The target was the DNA mimic protein DMP19 C-terminal domain-containing protein from unclassified Candidatus Gracilibacteria.

Target sequence: MTESETFLPKISKKELEELTDTWDYLYAILDLYFDEMDDKGDDYVWERVNDDQAVLLIYRNLSAQIGNGGFVQMIYNGYGYSVFETVFIDLLEKTGLKKTVEILKEAKKYYEKYKEKFENVDRENWDAFSNLYKECPEFETLDNKFYEVEDEEEILLKYVKENISNYVTLTD

Starting binder sequence: MRDRFEALLKVILENLGAQQKKKLAKLTPEEREEFEERLEEIFEKAGGKVDIETMNKMNNFIFDFLRKR

Here is the predicted structure of the unmutated complex.
């Protein structure tokens, strides 16, 4: 409670144990972080998360982006740095998401190839966004591979449950 | 600002991944109306600005809404 360096929000052990769906469980935790971000600002929370919390947040962000619009959308919306230019992939590998890591390592090569193109895209021009899919065609195959391995959320869920005190402060 | 929202929504939906398009197609008319109303609320709360923050809020809503379907 007095440790100002890590944000460990409180949640009922009973409430978590009742959640059987993977994303329902993960979102019960994530929403506590999002609520604090809404209250205190994104930077406030990012400065106060440990590696496990950061992996969970980044994985949710990449899942939401790739699931909706692929790697192109993820990079366009600003998540290339956190996914590809930090230790995130290394941490995700230690967490056990080996198939996802394999895809991300290959995607990183194309992220680096096309990084300048994404940095220079006209964000006021919707055709420019749509055209990125044509200009960066290697991501389509990687998107499809990513969609095929969605079961790795269960590996993350197992890790979170085994290390729950790194994410929240359990009550009752 | 409805015309601008509808143009943005069209681009977002056209670029959805195949699985998200399947989930969107399964929505009832009531669910589709709720989906679009809540997205429009996000757009209007941002003042009709289409910056990275607004795009990400809309994207996060889309992901959360469709995963429950």
């Amino acid at each position: 409670m007095t440790e100002s360096e890590t944000f460990l929000p409180k949640i009922s052990k009973k409430e978590l144990e009742e959640l059987t769906d993977t994303w329902d469980y993960l979102y019960a935790i994530l929403d506590l972080y999002f609520d604090e971000m809404d209250d205190k600002g994104d930077d406030y929370v990012w400065e106060r998360v440990n590696d496990d919390q950061a992996v969970l947040l980044i994985y949710r962000n990449l899942s939401a982006q790739i699931g909706n619009g692929g790697f192109v959308q993820m990079i366009y919306n600003g998540y290339g740095y956190s996914v590809f230019e930090t230790v995130f992939i290394d941490l995700l590998e230690k967490t056990g998401l080996k198939k996802t890591v394999e895809i991300l390592k290959e995607a990183k090569k194309y992220y680096e190839k096309y990084k300048e193109k994404f940095e220079n895209v006209d964000r006021e021009n919707w055709d420019a966004f749509s055209n990125l899919y044509k200009e960066c065609p290697e991501f389509e195959t990687l998107d499809n591979k990513f969609y095929e391995v969605e079961d790795e959320e269960e590996i993350l869920l197992k890790y979170v449950k085994e290390n729950i005190s790194n994410y929240v402060t359990l009550t009752d | 600002m409805r015309d601008r929202f509808e143009a943005l929504l069209k681009v977002i939906l056209e670029n959805l991944g195949a699985q998200q398009k399947k989930k969107l197609a399964k929505l009832t008319p009531e669910e589709r109306e709720e989906f679009e109303e809540r997205l429009e609320e996000i757009f209007e709360k941002a003042g009709g600005k289409v910056d990275i923050e607004t795009m990400n809020k809309m994207n996060n809503f889309i992901f959360d809404f469709l995963r429950k379907r």

All structures were predicted, and the effect of each substitution was inferred from the computed interface rather than measured.

## Trial 1: position 52

Changing binder Ile52 to Arg left predicted affinity about the same, so the starting design remained the parent. In helix 4, Ile52 had rested against target Arg123. The arginine also reached target Asn77 and Gly78 and hydrogen-bonded to the backbone of target Tyr76, but its positive charge lay close to that of Arg123, which may have cancelled the gain.

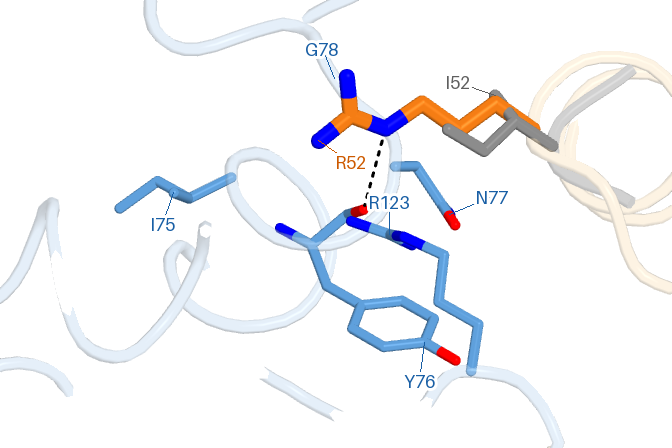
Binder Ile52 to Arg near target Tyr76, Asn77 and Arg123, with the old side chain gray, the new one orange and target residues blue. Dashes in these pictures mark polar contacts in a single prediction; the text goes by what most predictions agree on, which may be fewer bonds.

## Trial 2: position 63

Phe63 to Tyr, in helix 4, improved the modelled interface and was carried forward. The phenylalanine had touched target Trp23, Tyr27, Ser63 and Ala64. The tyrosine kept the latter pair and exchanged the aromatic neighbours for target Asn68. Its hydroxyl may suit this partly polar patch, although no new hydrogen bond appeared.

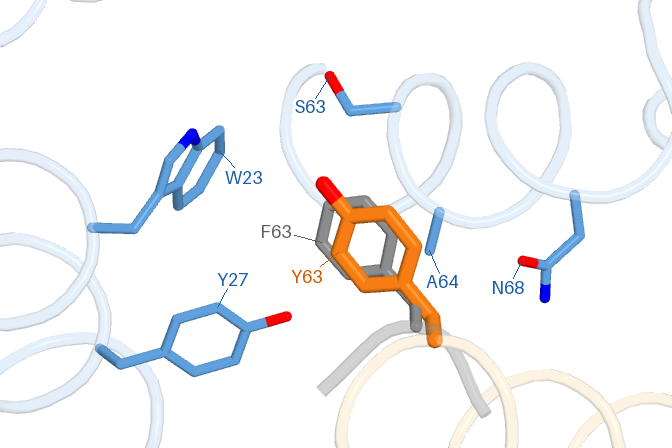
Binder Phe63 to Tyr with target Trp23, Tyr27, Ser63, Ala64 and Asn68.

## Trial 3: positions 56 and 60

Asn56 to Pro with Asn60 to Thr was predicted to destabilize the complex greatly, and the parent was kept. Binder Asn56 had hydrogen-bonded to target Gln65, Tyr79 and the Asn77 backbone, and binder Asn60 to target Arg60. The variant could not be placed reliably on the target. Losing these amides, or distorting helix 4 with proline, could explain that.

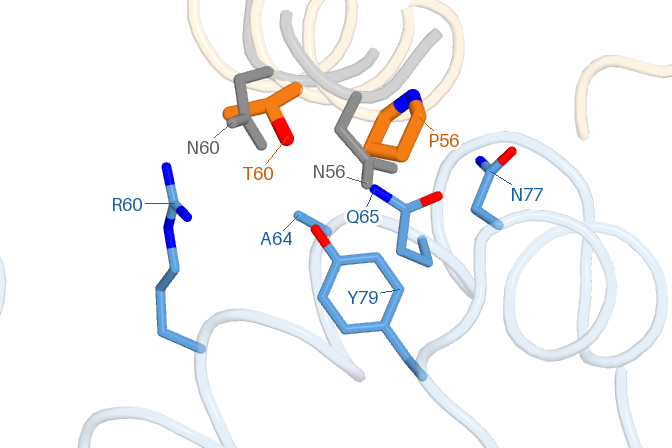
Binder Asn56 to Pro and Asn60 to Thr with target Arg60, Gln65, Asn77 and Tyr79.

## Trial 4: positions 49 and 50

With Lys49 to Asn and Val50 to Thr, predicted affinity increased, and both loop substitutions entered the parent. Position 49 made no consistent target contact before or after. Threonine, similar in shape to valine, preserved the packing against target Trp126 and added a hydrogen bond to it. That bond is a plausible cause, but neither substitution was tested alone.

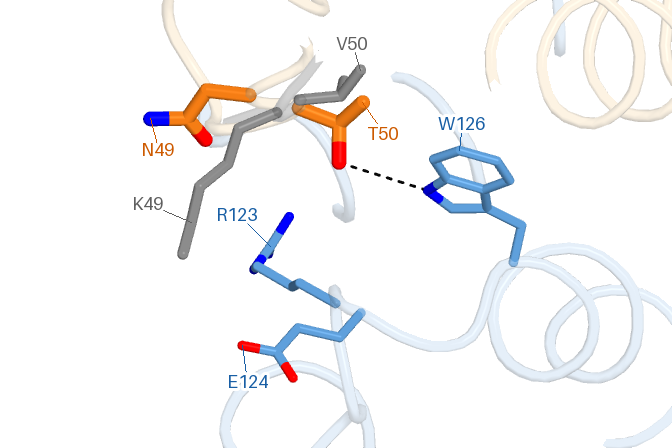
Binder Lys49 to Asn and Val50 to Thr near target Arg123, Glu124 and Trp126.

## Trial 5: positions 59 and 63

Asn59 to Val and Tyr63 to Phe made the modelled interface deteriorate sharply and were dropped. In helix 4, valine kept the backbone hydrogen bond to target Asn68 but could not replace the amide's bonds to target Ala64, Asn68 and Gln73. Binder Phe63 returned to its earlier contacts, undoing a favorable substitution, and binder Asn15 lost its bond to target Ser130. Both substitutions probably contributed.

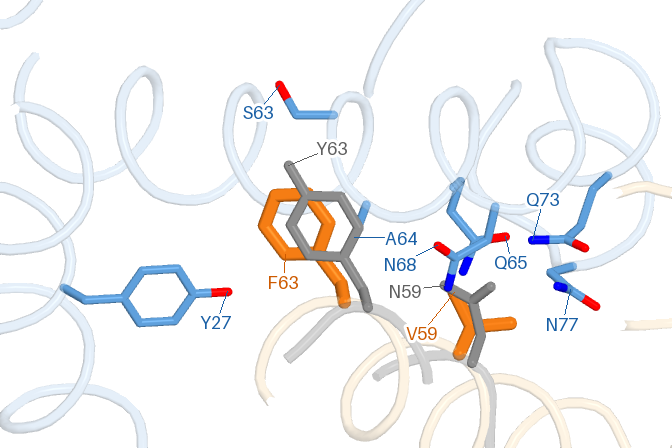
Binder Asn59 to Val and Tyr63 to Phe with target Tyr27, Ala64, Asn68 and Gln73.

## Trial 6: positions 55 and 59

After Met55 to Glu and Asn59 to Asp, predicted affinity decreased steeply, so the parent stood. Binder Met55 had only grazed target Asn77, whereas binder Asn59 had bonded to target Ala64, Asn68 and Gln73. No dependable bound arrangement emerged. Aspartate lacks asparagine's side-chain hydrogen-bond donor, and extra negative charge may be unwelcome on this acidic target.

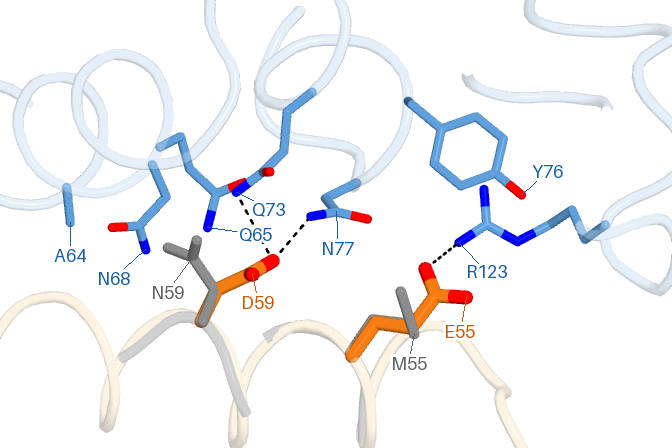
Binder Met55 to Glu and Asn59 to Asp with target Asn68, Gln73 and Asn77.

## Trial 7: positions 11 and 15

Val11 to Ile and Asn15 to His, in helix 1, were predicted to stabilize the complex and were retained. Isoleucine kept valine's contacts with target Trp126 and Phe129. Histidine still touched target Tyr133 and hydrogen-bonded to target Ser130, now packing against that serine too. Elsewhere, binder Phe43 met target Trp126, and binder Leu16 and Gly17 gained backbone bonds to target Asn68 and Gly67, respectively. The larger side chains may fill this surface better, though their separate effects are unknown.

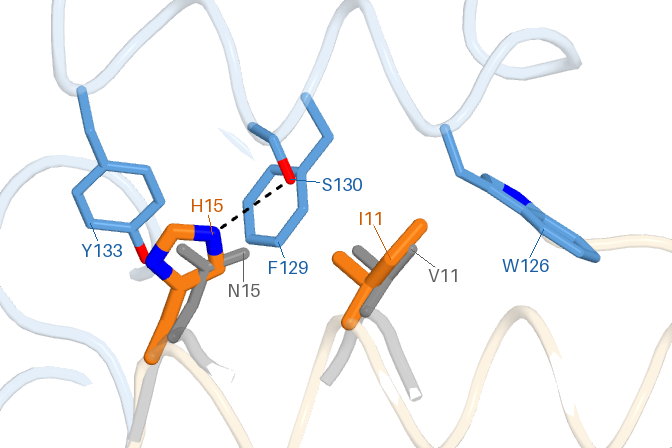
Binder Val11 to Ile and Asn15 to His with target Trp126, Phe129, Ser130 and Tyr133.

## Trial 8: positions 50 and 56

Thr50 to Gln with Asn56 to Thr greatly decreased predicted affinity, and neither was kept. Glutamine still lay against target Trp126, now bonding to its backbone. Binder Thr56 touched target Tyr79 but made none of the asparagine's hydrogen bonds, and binder Ile11 lost contact with target Trp126. The missing bonds are a likely cost, although the glutamine may share responsibility.

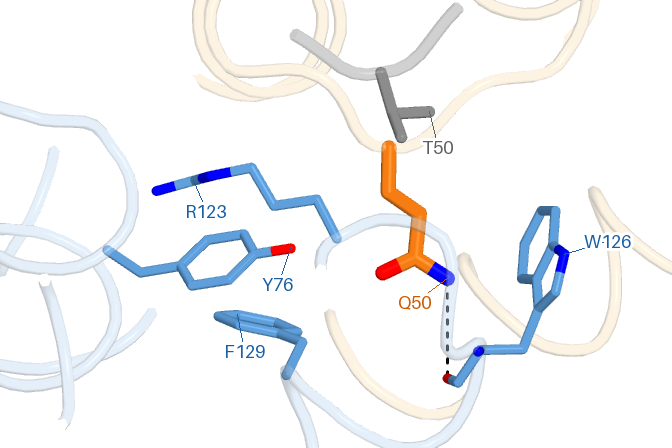
Binder Thr50 to Gln near target Arg123, Trp126 and Phe129.

## Trial 9: positions 11 and 20

With Ile11 to Val and Gln20 to Asn, the modelled interface deteriorated severely, and the parent stayed. Valine held on to target Phe129 but lost target Trp126. In helix 2, binder Asn20 still bonded to target Asn68 and added a bond to the target Gly67 backbone. These modest contact changes do not explain so large a decline.

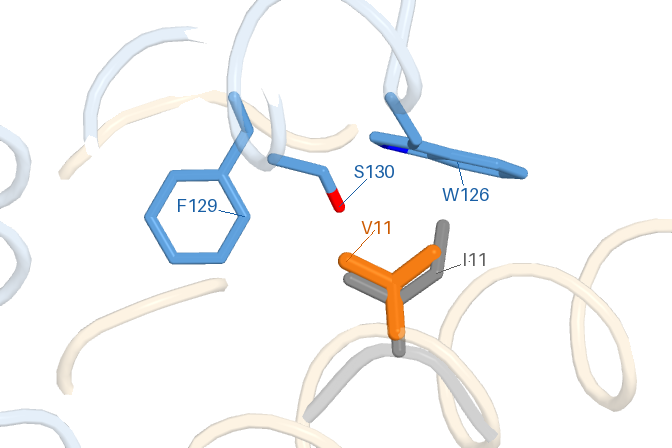
Binder Ile11 to Val with target Trp126, Phe129 and Ser130.

## Trial 10: position 52

Ile52 to Arg, tried on the current parent, left the modelled interface essentially level and was not adopted. The arginine again bonded to the target Tyr76 backbone and touched target Asn77 and Gly78, while sitting near the like charge of target Arg123. Binder Leu16 and Gly17 lost the backbone bonds gained in trial 7. Gains and costs apparently balanced.

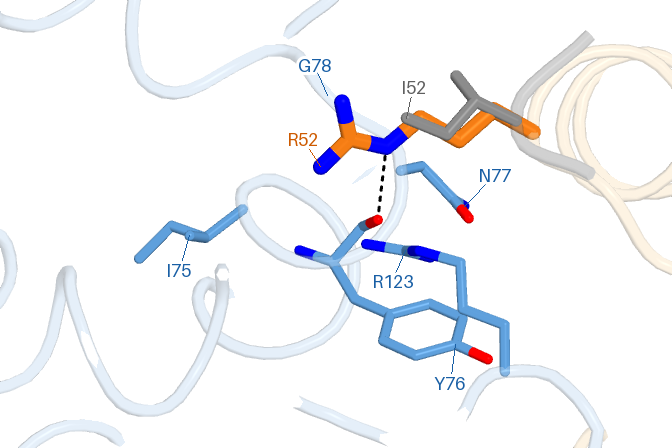
Binder Ile52 to Arg with target Tyr76, Asn77, Gly78 and Arg123.

## Trial 11: positions 4 and 43

Arg4 to Ala and Phe43 to Tyr were predicted to destabilize the complex and were discarded. The original side chains, from helices 1 and 3, had both leaned on target Trp126, and neither replacement kept a consistent target contact. This suggests that enclosing the tryptophan matters.

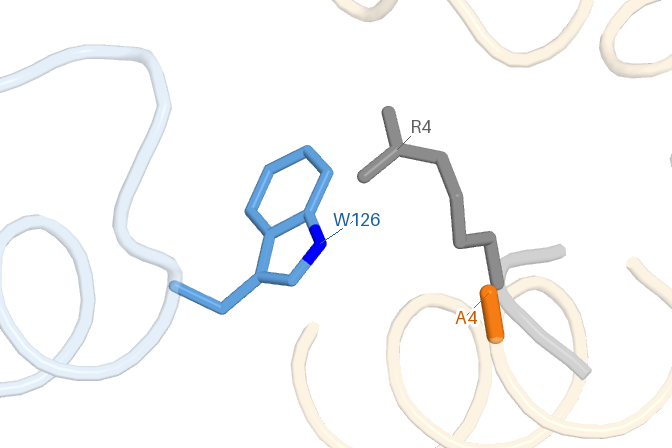
Binder Arg4 to Ala beside target Trp126.

## Trial 12: positions 63 and 64

Tyr63 to Met with Asp64 to Phe decreased predicted affinity, leaving the parent in place. Of the tyrosine's target partners, methionine retained only Ala64. Binder Asp64, also in helix 4, had formed a salt bridge with target Arg60 and a hydrogen bond with target Tyr27, whereas phenylalanine found no steady partner. Either loss could account for the result.

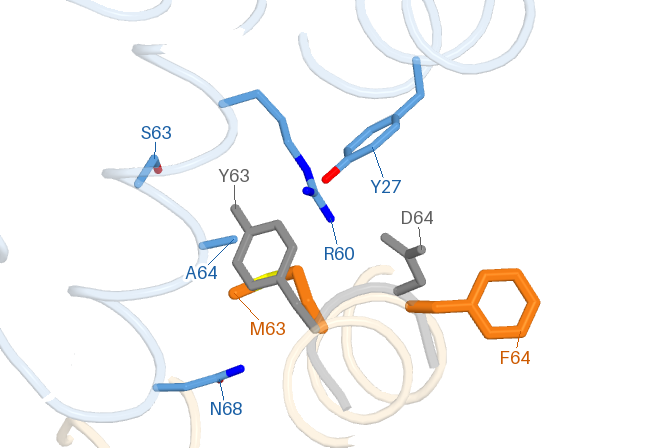
Binder Tyr63 to Met and Asp64 to Phe with target Tyr27, Arg60 and Ala64.

## Trial 13: positions 59 and 63

After Asn59 to Asp and Tyr63 to Glu, the modelled interface deteriorated, and the pair was dropped. Aspartate bonded to target Gln65, Gln73 and Asn77 but lost the side-chain bond to target Asn68. Glutamate bonded to target Tyr27 while giving up target Ser63 and Asn68. Binder Leu16 and Gly17 also lost backbone bonds to target Asn68, so the new bonds may not have offset a looser hold on that residue.

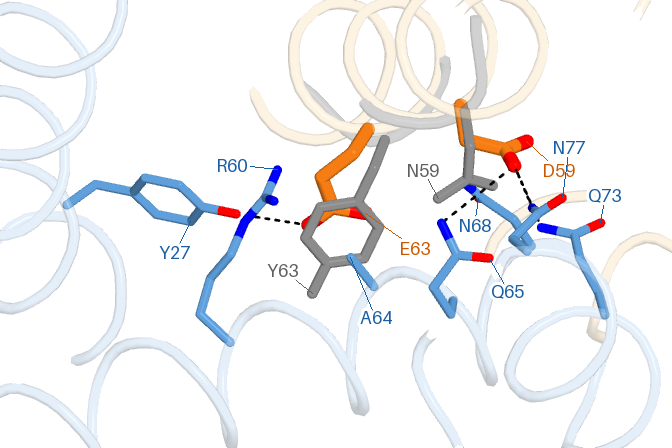
Binder Asn59 to Asp and Tyr63 to Glu with target Tyr27, Gln65, Asn68 and Gln73.

## Trial 14: positions 50 and 59

Thr50 to Val with Asn59 to Asp was predicted to destabilize the complex strongly, and the parent was retained. Valine touched target Trp126 without hydrogen-bonding to it. The aspartate side chain bonded to target Gln73 and Asn77 but no longer to target Ala64 or Asn68. Both substitutions roughly preserve shape, which points to hydrogen bonding or charge as the cause.

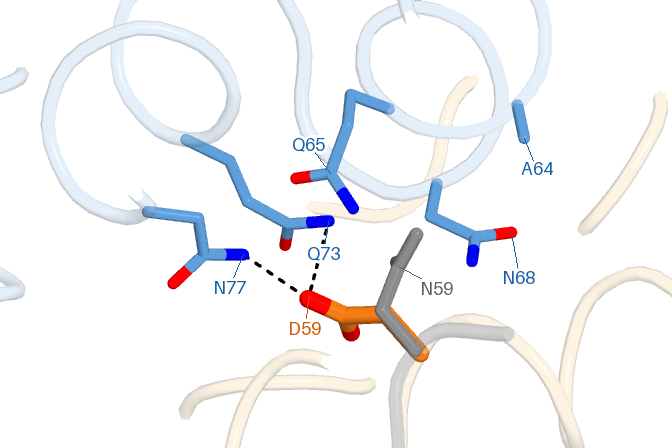
Binder Asn59 to Asp with target Ala64, Asn68, Gln73 and Asn77.

## Trial 15: position 52

Ile52 to Pro brought a large decrease in predicted affinity and was rejected. Isoleucine and arginine had both reached target Arg123, but proline made no lasting target contact. The position appears to need a longer side chain, and proline may also have altered the local backbone.

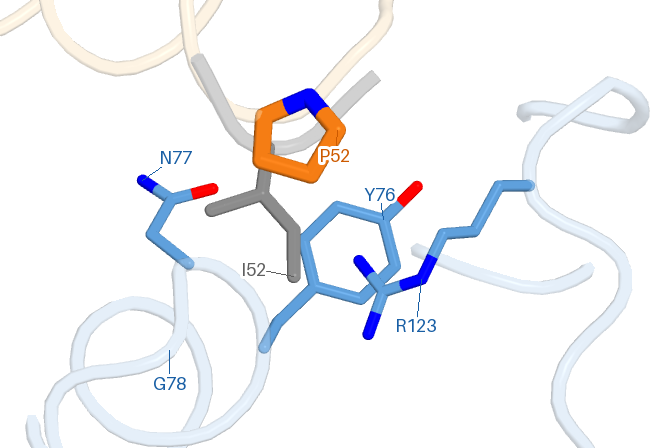
Binder Ile52 to Pro near target Tyr76, Asn77 and Arg123.

## Trial 16: positions 18 and 64

With Ala18 to Pro and Asp64 to Glu, the modelled interface improved, and this variant became the parent. Proline sat at the start of helix 2, where its ring is generally tolerated, and made a new contact with target Tyr147. Glutamate kept the salt bridge to target Arg60 and packed against target Tyr27 instead of hydrogen-bonding to it. Binder Tyr63 also reached that ring. The added packing, from either substitution or both, may have outweighed the loss of hydrogen bonds to the backbones of target Ala64 and Asn68.

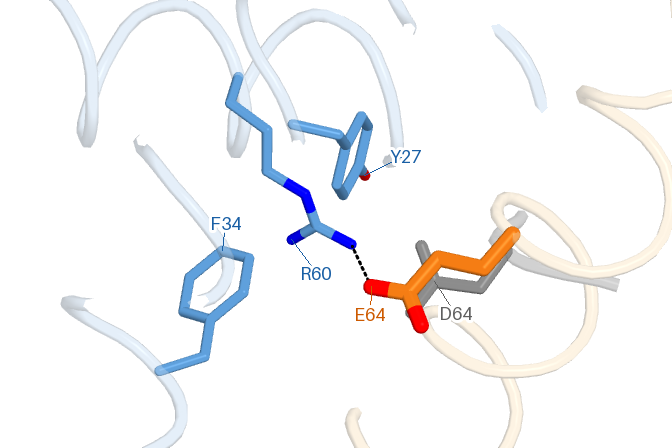
Binder Asp64 to Glu with target Tyr27, Phe34 and Arg60.

## Trial 17: positions 4 and 56

Arg4 to Met and Asn56 to Leu sharply decreased predicted affinity and were not kept. Methionine lost the contact with target Trp126. Leucine still touched target Asn77 and Tyr79 but could not hydrogen-bond to target Gln65 or the Asn77 backbone. Binder His15 also lost its bond to target Ser130. Packing alone may be insufficient at position 56, though that substitution was not isolated.

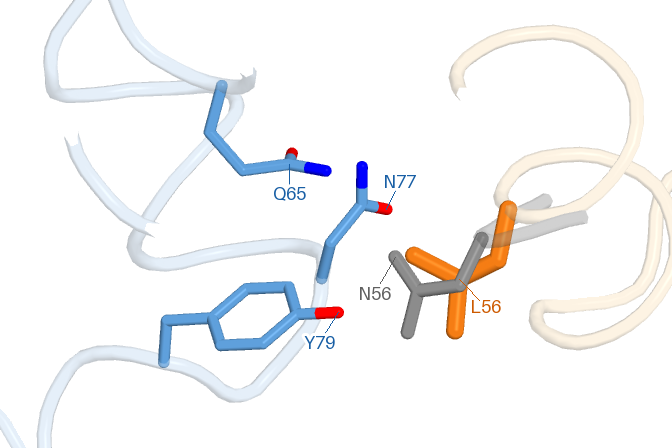
Binder Asn56 to Leu with target Gln65, Asn77 and Tyr79.

## Trial 18: positions 8 and 12

Leu8 to Asp and Ile12 to Glu, in helix 1, were predicted to destabilize the complex and were set aside. Aspartate lost leucine's contact with target Trp126. The isoleucine had only brushed target Asn68, and glutamate added merely glancing contacts with target Gln73 and Phe129. Carboxylates probably suit this aromatic patch poorly and may also disturb the binder's own packing.

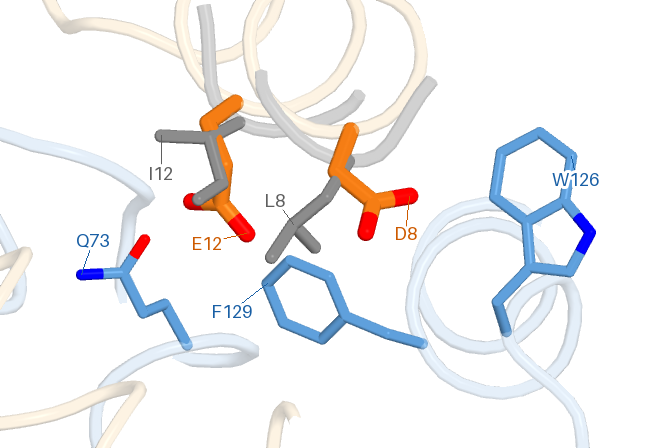
Binder Leu8 to Asp and Ile12 to Glu with target Gln73, Trp126 and Phe129.

## The resulting design

The overall best design came from trial 16, with a modelled interface that was confidently predicted and greatly improved over the start. It carried Val11 to Ile, Asn15 to His, Ala18 to Pro, Lys49 to Asn, Val50 to Thr, Phe63 to Tyr and Asp64 to Glu.

Final binder sequence: MRDRFEALLKIILEHLGPQQKKKLAKLTPEEREEFEERLEEIFEKAGGNTDIETMNKMNNFIYEFLRKR

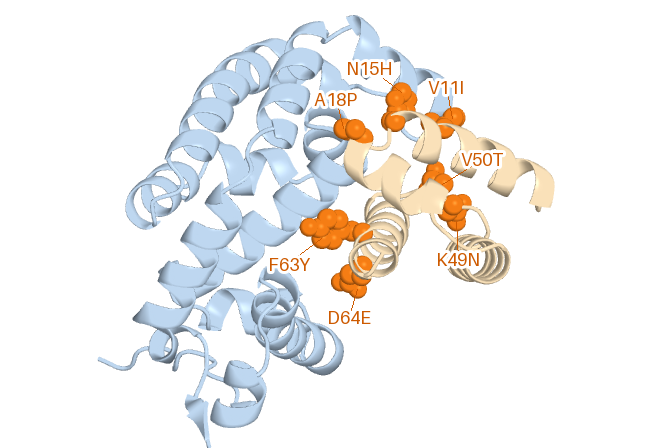
The whole final complex, with the target pale blue, the binder pale orange and side chains that differ from the start as orange spheres.

## What the target wants from a binder

Most substitutions came in pairs, so preferences at single positions are largely inferred. In binder helix 4, the predictions favored neutral amides: Asn56 facing target Gln65, Asn77 and Tyr79, and Asn59 facing target Asn68 and Gln73. They also favored tyrosine at 63 against target Ser63 and Ala64, an acid at 64 opposite target Arg60, and isoleucine or arginine at 52 to reach target Arg123.

Around target Trp126 and Phe129, they favored close packing by binder Arg4, Leu8, Ile11 and Phe43, with Thr50 supplying a hydrogen bond. Binder His15 beside target Ser130 and Tyr133, and binder Pro18 against target Tyr147, extended the interface, while binder Gln20 engaged target Gly67 and Asn68.

The predictions disfavored designs that replaced binder Asn56 or Asn59, shortened the side chains at 11 and 20, put acids at 8 and 12, stripped contacts from target Trp126, or placed proline at binder position 52 or 56.